Client: The target is the CRISPR type III-B/RAMP module-associated protein Cmr5, from Bacillaceae.

Target sequence: MKSLDAHYANIALQSIQELEKSDEAFKTSFGSLCHQFPSMVRLNGLRLTVAFYESKKENTAHARYLAGLKAALGVSISANDIPERGAEYRRMTEQALRASIWFKRYAEAILKCSPTSEPVREGDV

Starting minibinder: MSEEEERRLERRILRGAIRLAENLLKKRGVEDKEEARRAMRKFKEYMREVFKKELGVDDEEFEEFLQ

Co-folded model of the target and the binder:
């Protein structure tokens, strides 16, 4: 259903709009997480990726990302609440990936929108 | 959601994204009108391709959204 993408696009935009007042370092960190999340899910699976993000302190870019993703999916997205396996796990993973791509698009197009600065993709560790 | 309601939502999304991008450019000190216009042109072209690919909004509809 095409309206699912419109919903994801809407909620992801709202999440990015909430960052407007944040400092540039936070925006950069959030944007990096937007870029990395779908790749981490494809490599390690949804549950492990969410558990990794949840292991970070509150008020971090990781916590903000999960809050946005939870809003887009309309369900709890805690590692403990993610189905162990099966069709429901695969469906939730597909939905999370579809939603996460909208976050990635906005991070690339909006958060990094600058005619004079290059995208800074530094290995942080 | 009806097709008409979906198009209204998509228009609001595009306008919201444009406004946010413009605001961030201003906050980052882009005051040269020509440079800001080029940056927004690139942004709009990116969004046009995304809306076409993912939301089924064709070029004519997209141009109407921009008005």
């Amino acid at each position: 259903m095409k309206s699912l993408d419109a919903h994801y696009a809407n909620i992801a935009l709202q999440s990015i709009q909430e960052l407007e007042k944040s400092d540039e370092a936070f925006k950069t960190s959030f944007g990096s997480l937007c870029h990395q999340f779908p790749s981490m899910v494809r490599l390690n699976g949804l549950r492990l990726t969410v558990a990794f993000y949840e292991s970070k302190k509150e008020n971090t870019a990781h916590a903000r990302y999960l809050a946005g993703l939870k809003a887009a999916l309309g369900v709890s997205i805690s590692a403990n609440d993610i189905p162990e396996r099966g069709a429901e796990y695969r469906r939730m993973t597909e939905q999370a990936l579809r939603a996460s791509i909208w976050f990635k698009r906005y991070a690339e197009a909006i958060l990094k929108c600058s005619p004079t600065s290059e995208p800074v993709r530094e290995g942080d560790v | 959601m009806s097709e008409e309601e979906e198009r209204r939502l998509e228009r609001r999304i595009l306008r919201g994204a444009i406004r946010l991008a413009e605001n961030l450019l201003k906050k980052r000190g882009v005051e040269d009108k020509e440079e800001a216009r080029r940056a927004m042109r690139k942004f709009k072209e990116y969004m046009r391709e995304v809306f076409k690919k993912e939301l089924g909004v064709d070029d004519e509809e997209f141009e109407e959204f921009l008005q």

Consultant: Every structure and binding outcome here is a computational prediction, not a measurement.

Client: Suppose someone swaps in A17G+K27F, on the binder's first helix. Is that an upgrade?

Consultant: No, a large predicted downgrade. Binder K27 makes a salt bridge and a backbone hydrogen bond with target E20; phenylalanine can make neither and only grazes the target. Position 17 stays near target L13 and I110, but glycine may loosen the helix. Either swap could be responsible.

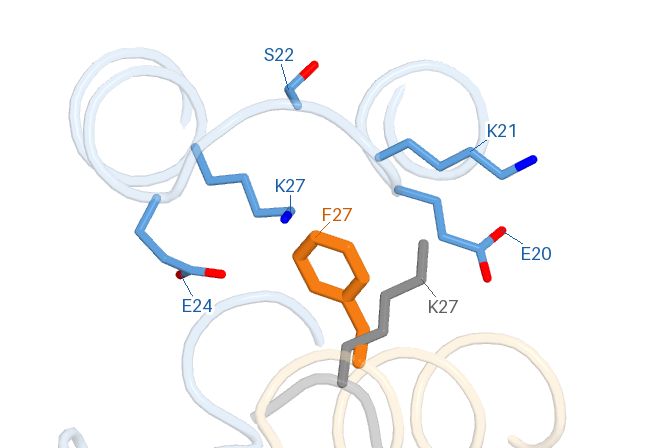
K27F near target E20, E24 and K27, with the old side chain gray, the new orange and target residues blue. Only one of the repeated predictions is pictured each time, with dashes for its possible hydrogen bonds; some don't hold up in repeat predictions, and the text doesn't count them.

Client: True or false: relative to the starting template, L24V+K27S favors binding.

Consultant: False; it is predicted to disfavor binding. Binder L24 rests against target K27, I110 and L111, whereas the shorter valine just reaches I110. Serine at binder position 27 also gives up the bonds to target E20.

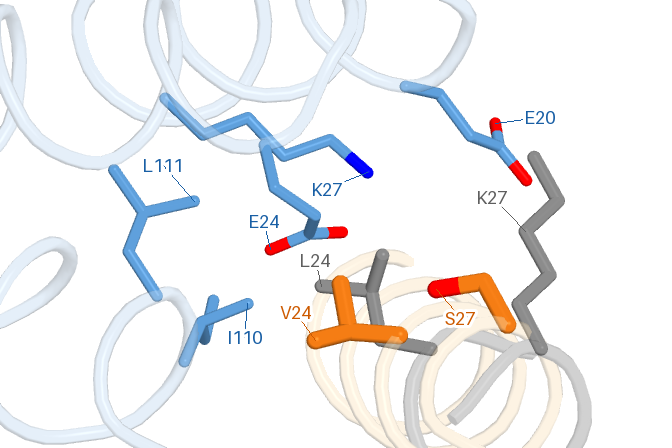
L24V+K27S with target E20, E24, K27, I110 and L111.

Client: Does L20F+L25K, also on the first helix, make the binder stick better?

Consultant: No, predicted binding is much worse. F20 keeps leucine's partners, target I16, Q17, E20 and I110, but binder N23 and K27 lose hydrogen bonds to target E20, perhaps displaced by the ring. K25 puts a charge beside target C113 and drops leucine's contact with target S114.

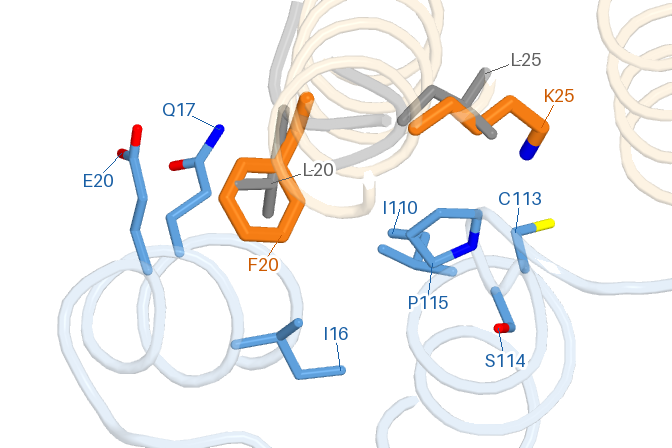
L20F+L25K with target I16, Q17, E20, I110, C113 and S114.

Client: Is L9F+L25F+L55M an upgrade?

Consultant: No, a steep downgrade in the model. F9 still meets target A6 and N10, but F25 loses target S114, and M55, on the second helix, loses target D5. Binder K27's salt bridge goes too. All three remain hydrophobic, so shape may be the problem.

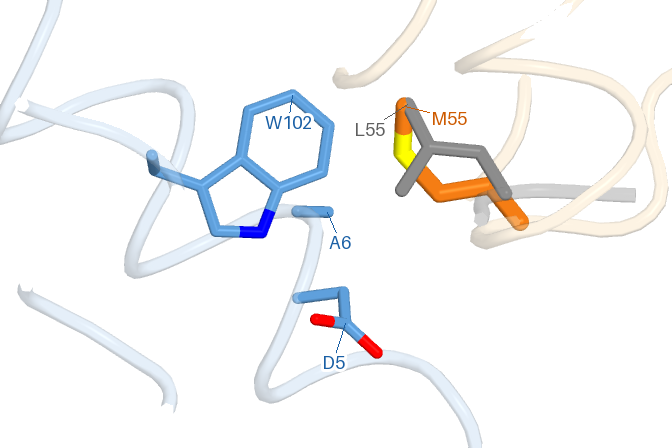
L55M with target D5, A6 and W102.

Client: Does G16R+L24I reduce binding?

Consultant: No, it increases predicted binding, and this mutant becomes the template. On the first helix, G16 hardly reaches the target, while arginine hydrogen-bonds to target N10 and lies against L13. Replacing glycine may also steady the helix. I24 keeps only target I110, and binder K27's salt bridge disappears, so R16 is the likelier contributor, though it is never tried alone.

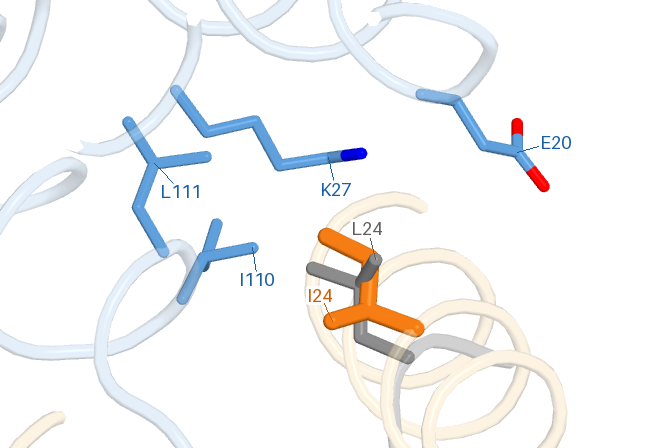
L24I with target E20, K27, I110 and L111.

Client: Suppose A17L+V50A goes in, one swap on each helix. Is that an upgrade?

Consultant: No, the prediction is a large downgrade. L17 adds target Y106 to alanine's contact with L13, and A50 keeps valine's partners, target W102 and R105. These contacts don't explain the drop, although leucine might crowd a tight spot.

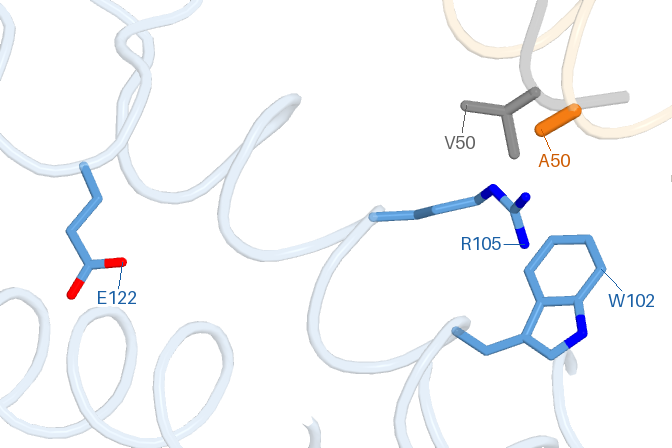
V50A with target W102, R105 and E122.

Client: True or false: F43A+K44I+K53E, all on the second helix, favors binding.

Consultant: False; predicted binding is about the same, so the template stays. E53 turns a like-charge encounter with target R105 into a salt bridge. A43 surrenders most of phenylalanine's packing on target A109 and I110, but binder M47 and A21 pick up those partners. Position 44 has no lasting contact either way. Gains and losses may cancel.

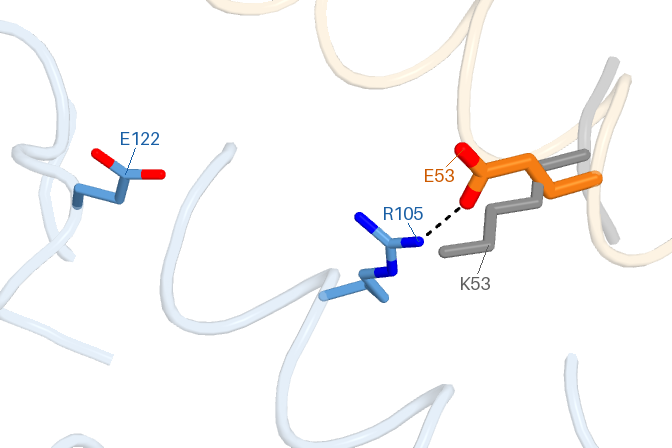
K53E with target R105 and E122.

Client: Does N23R+F43A+V50A help the binder hold on?

Consultant: Yes, it improves predicted binding and becomes the template. On the first helix, R23 replaces asparagine's hydrogen bond to acidic target E20 with packing and a salt bridge. With the smaller alanines, binder A21, M47 and F51 gain contacts with target I110, A109 and W102, respectively, perhaps because the helices settle closer. No swap earns sole credit, but V50A's presence here casts suspicion on A17L in the earlier pair.

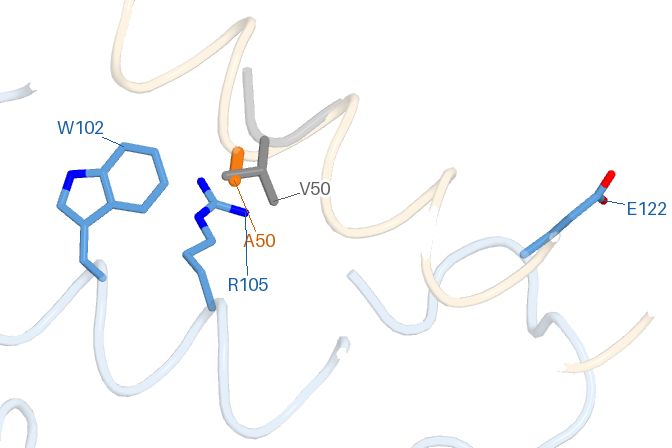
V50A with target W102, R105 and E122.

Client: Is R23H+K42M+Y46V an upgrade?

Consultant: No, a major predicted downgrade, with the binder docking differently. R23's salt bridge to target E20 is gone. On the second helix, K42's contacts with target S117 and E118 vanish, as do Y46's with target E108 and A109. None of the replacements finds a stable partner.

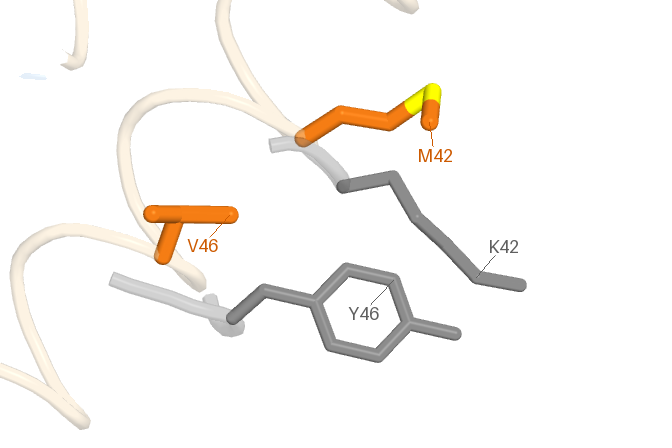
Y46V and K42M, with the old binder laid onto the new pose and no target residue close enough to draw.

Client: Does R23K+K42D+L55I reduce binding?

Consultant: Yes, sharply, by prediction. K23 still touches target E20 but forms no salt bridge, so positive charge alone may not suffice. D42, short and acidic, loses target S117 and E118. I55 leaves target D5, A6 and W102 for M1, at the target's N-terminus.

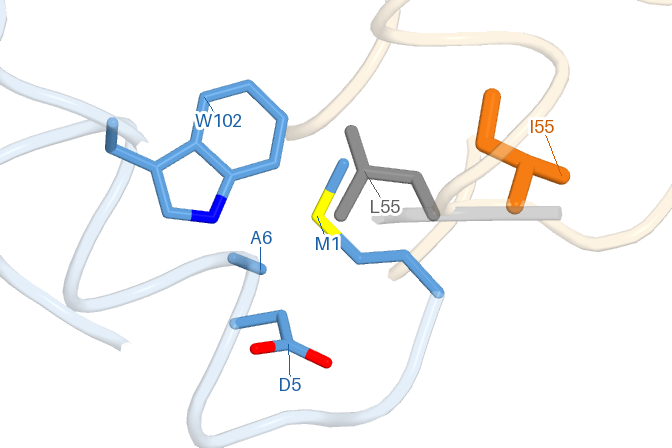
L55I with target M1, D5, A6 and W102.

Client: Suppose someone introduces A17Y+M47F. Is that an upgrade?

Consultant: No, a large predicted downgrade, and the binder has no reliable placement. In the template, A17 sits against target L13, and M47 against target Y106 and A109. Two rigid rings may overfill that space, but there are no trustworthy new contacts to confirm it.

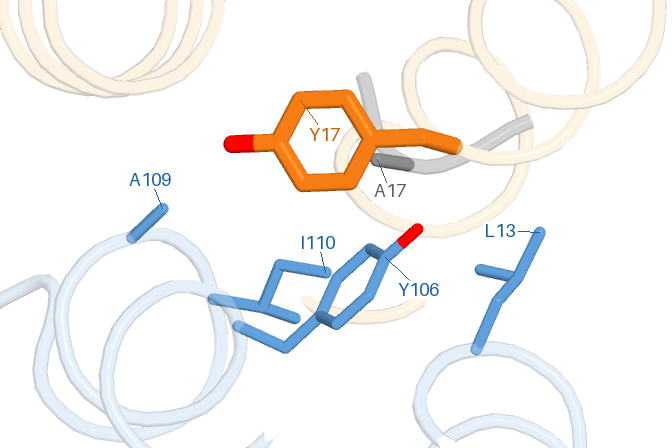
A17Y with target L13, Y106, A109 and I110.

Client: True or false: I13Y+E54F favors binding.

Consultant: False; it is expected to disfavor binding strongly, and the docking is uncertain. I13, on the first helix, normally fits against target A9 and N10, where tyrosine may be too big. E54, on the second, contacts target I101 and W102 and forms a salt bridge with R105, which phenylalanine cannot do.

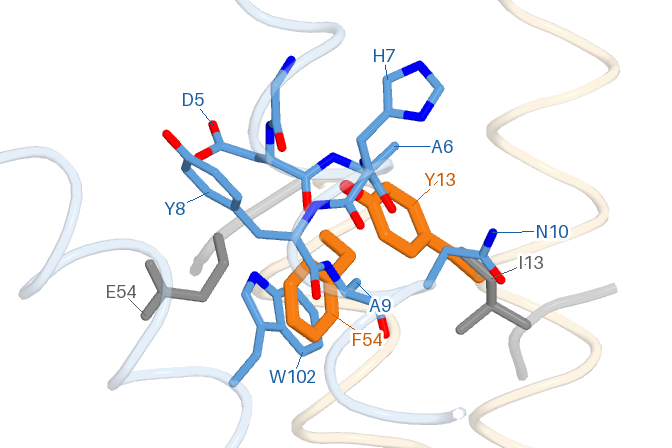
I13Y+E54F laid onto the earlier design's pose, with target D5, A6, A9, N10 and W102.

Client: Does L20M+E54K make the binder stick better?

Consultant: No, modelled binding is far worse, and the binder sits in a different orientation. M20 keeps none of leucine's packing on target I16, Q17, E20 and I110, and K54 also loses touch. Reversing the charge opposite target R105 plausibly causes repulsion, though methionine may share the blame.

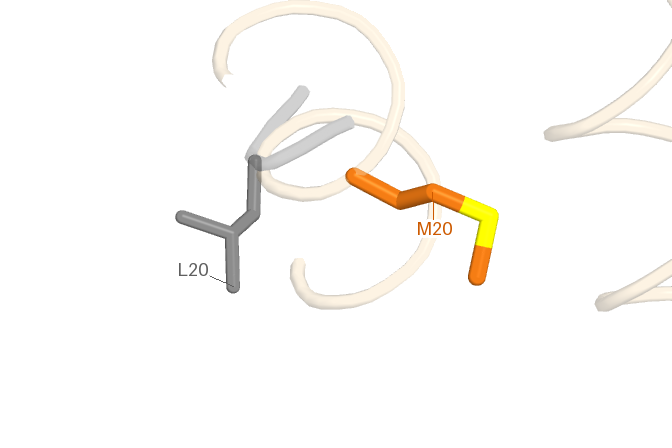
L20M, with the old binder laid onto the new pose and no target residue near enough to show.

Client: Is E6D+L25A an upgrade?

Consultant: No, a large computed downgrade. Both swaps shorten first-helix side chains. E6 leans on target K2, while aspartate only skims target S3; L25 covers target C113, which alanine scarcely reaches. Length seems to matter at one or both sites.

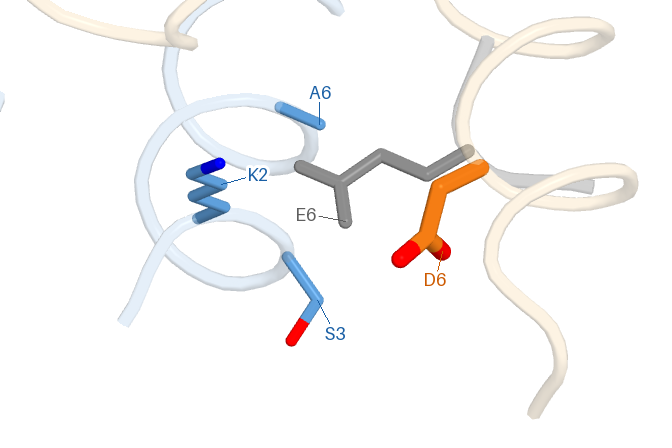
E6D with target K2, S3 and A6.

Client: Does E10K+A50S reduce binding?

Consultant: No, predicted binding holds, and the template is unchanged. E10, on the first helix, only brushes target A6, and lysine makes no lasting contact. S50 keeps target W102 and R105 and adds a hydrogen bond to R105, with no evident net benefit.

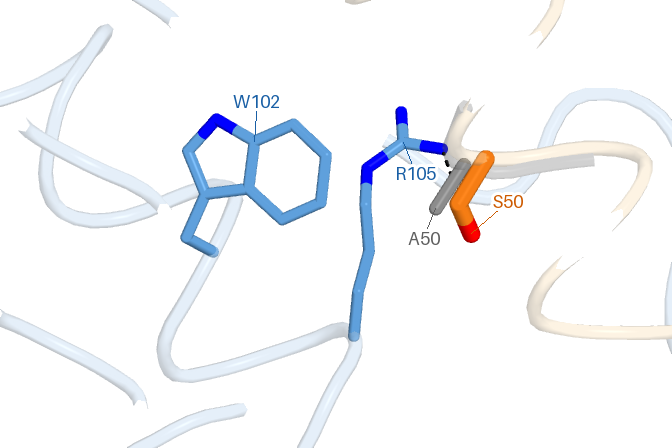
A50S with target W102 and R105.

Client: Suppose the second helix takes A39E+Y46K. Is that an upgrade?

Consultant: No, more of a wash in the predictions, so it isn't kept. E39 trades alanine's packing on target S114 and P115 for a salt bridge and backbone hydrogen bond with target K112. K46 preserves tyrosine's contacts with target E108 and A109, probably through its long aliphatic stem. Binder R28 loses its hydrogen bond to target C113.

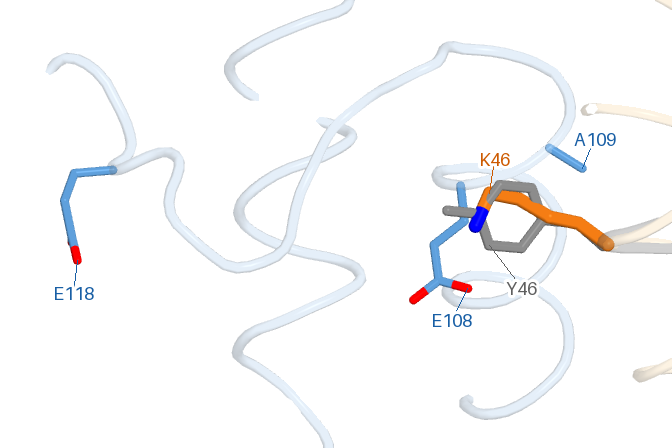
Y46K with target E108, A109 and E118.

Client: True or false: Y46H+E54Y favors binding.

Consultant: False; predicted binding falls steeply as the binder shifts. H46 leaves target E108 and A109 and just grazes C113 and V120. Y54 lies against target R105, E108 and V125 but cannot form the salt bridge. Binder I13 also loses target A9 and N10.

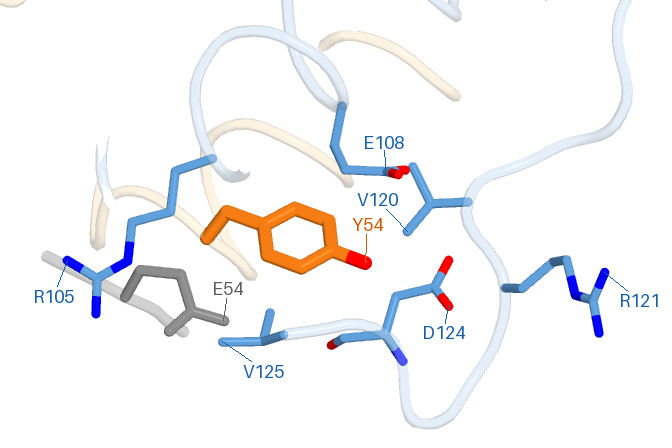
E54Y, with the old binder laid onto the new pose, near target R105, E108 and V125.

Client: Does A21W+Y46K+E49S improve the binder's grip?

Consultant: No, predicted binding is much worse. W21, on the first helix, adds target C113 to alanine's contact with I110, yet binder E6, A39 and F51 lose contacts. K46 keeps its partners, and S49 gives up only a faint touch on target R105. Since Y46K appears tolerated earlier, the likeliest cause is tryptophan wedging the surfaces apart.

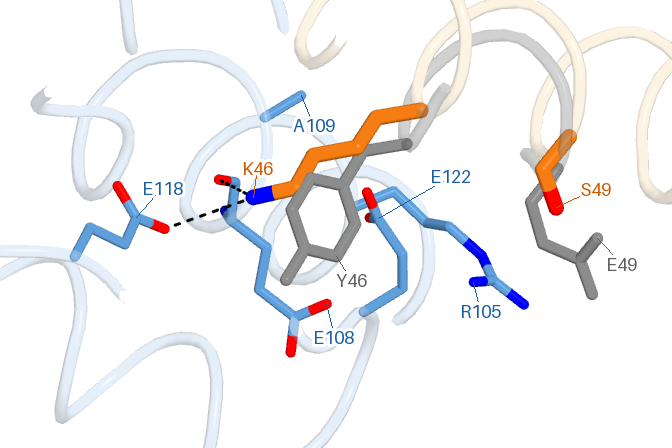
Y46K and E49S with target R105, E108, A109 and E118.

Client: Is E3Q+I13L+M47R an upgrade?

Consultant: No, a large predicted downgrade, with no dependable docking. E3, near the binder's N-terminus, has no lasting contact to lose. Leucine changes the branching that I13 presents to target A9 and N10, and R47 brings charge to the largely nonpolar spot at target Y106 and A109. Either might be responsible.

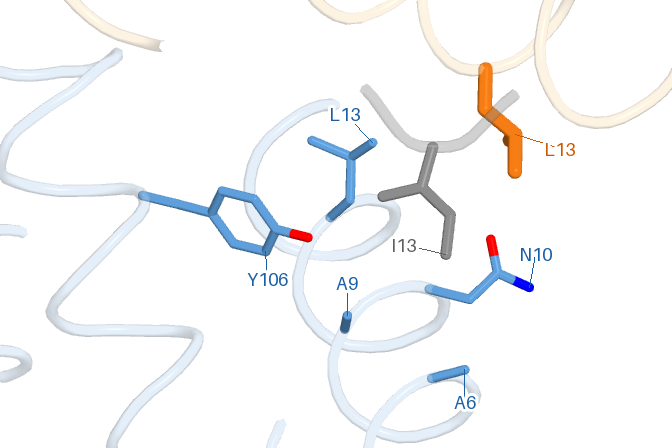
I13L laid onto the earlier design's pose, with target A6, A9, N10, L13 and Y106.

Client: Which design comes out best?

Consultant: The template carrying G16R+L24I+N23R+F43A+V50A. It is predicted to bind better than the start, with a confidently modelled interface.

Its sequence: MSEEEERRLERRILRRAIRLAERILKKRGVEDKEEARRAMRKAKEYMREAFKKELGVDDEEFEEFLQ

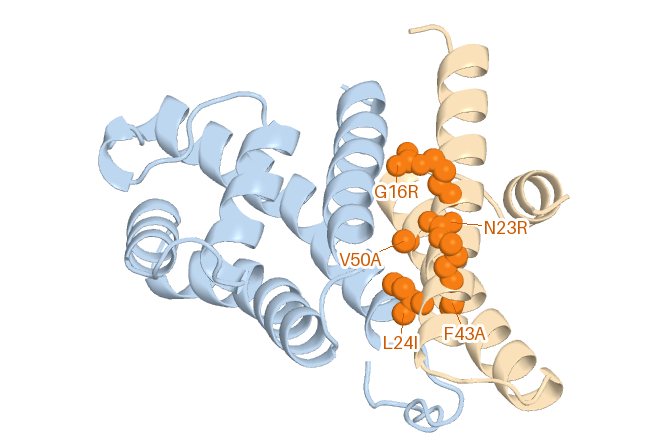
The final complex, target pale blue and binder pale orange, with side chains that differ from the start as orange spheres.

Client: What does this target want from a binder?

Consultant: The predictions favor close-fitting hydrophobic side chains on both helices: binder I13 on target A9 and N10, L20 on I16 and I110, L25 on C113, M47 on Y106 and A109, and F51 and L55 on W102. Alanine suits binder positions 17 and 21, and position 50 accepts alanine or serine. Position 43 needs no ring, while 46 appears to want a long side chain such as tyrosine or lysine.

They also favor complementary charges: binder R23 and K27 opposite target E20, R28 opposite E24, and E54 opposite R105, with binder K42 reaching the target's S117–E118 loop. R16 and I24 arrive with a predicted gain, though neither holds a steady contact in the final model.

Because swaps come in groups, individual blame remains an inference. Still, the predictions argue against bulk at binder positions 13, 17 and 21, replacing the leucines at 20, 25 and 55, and removing the charge at 27 or 54.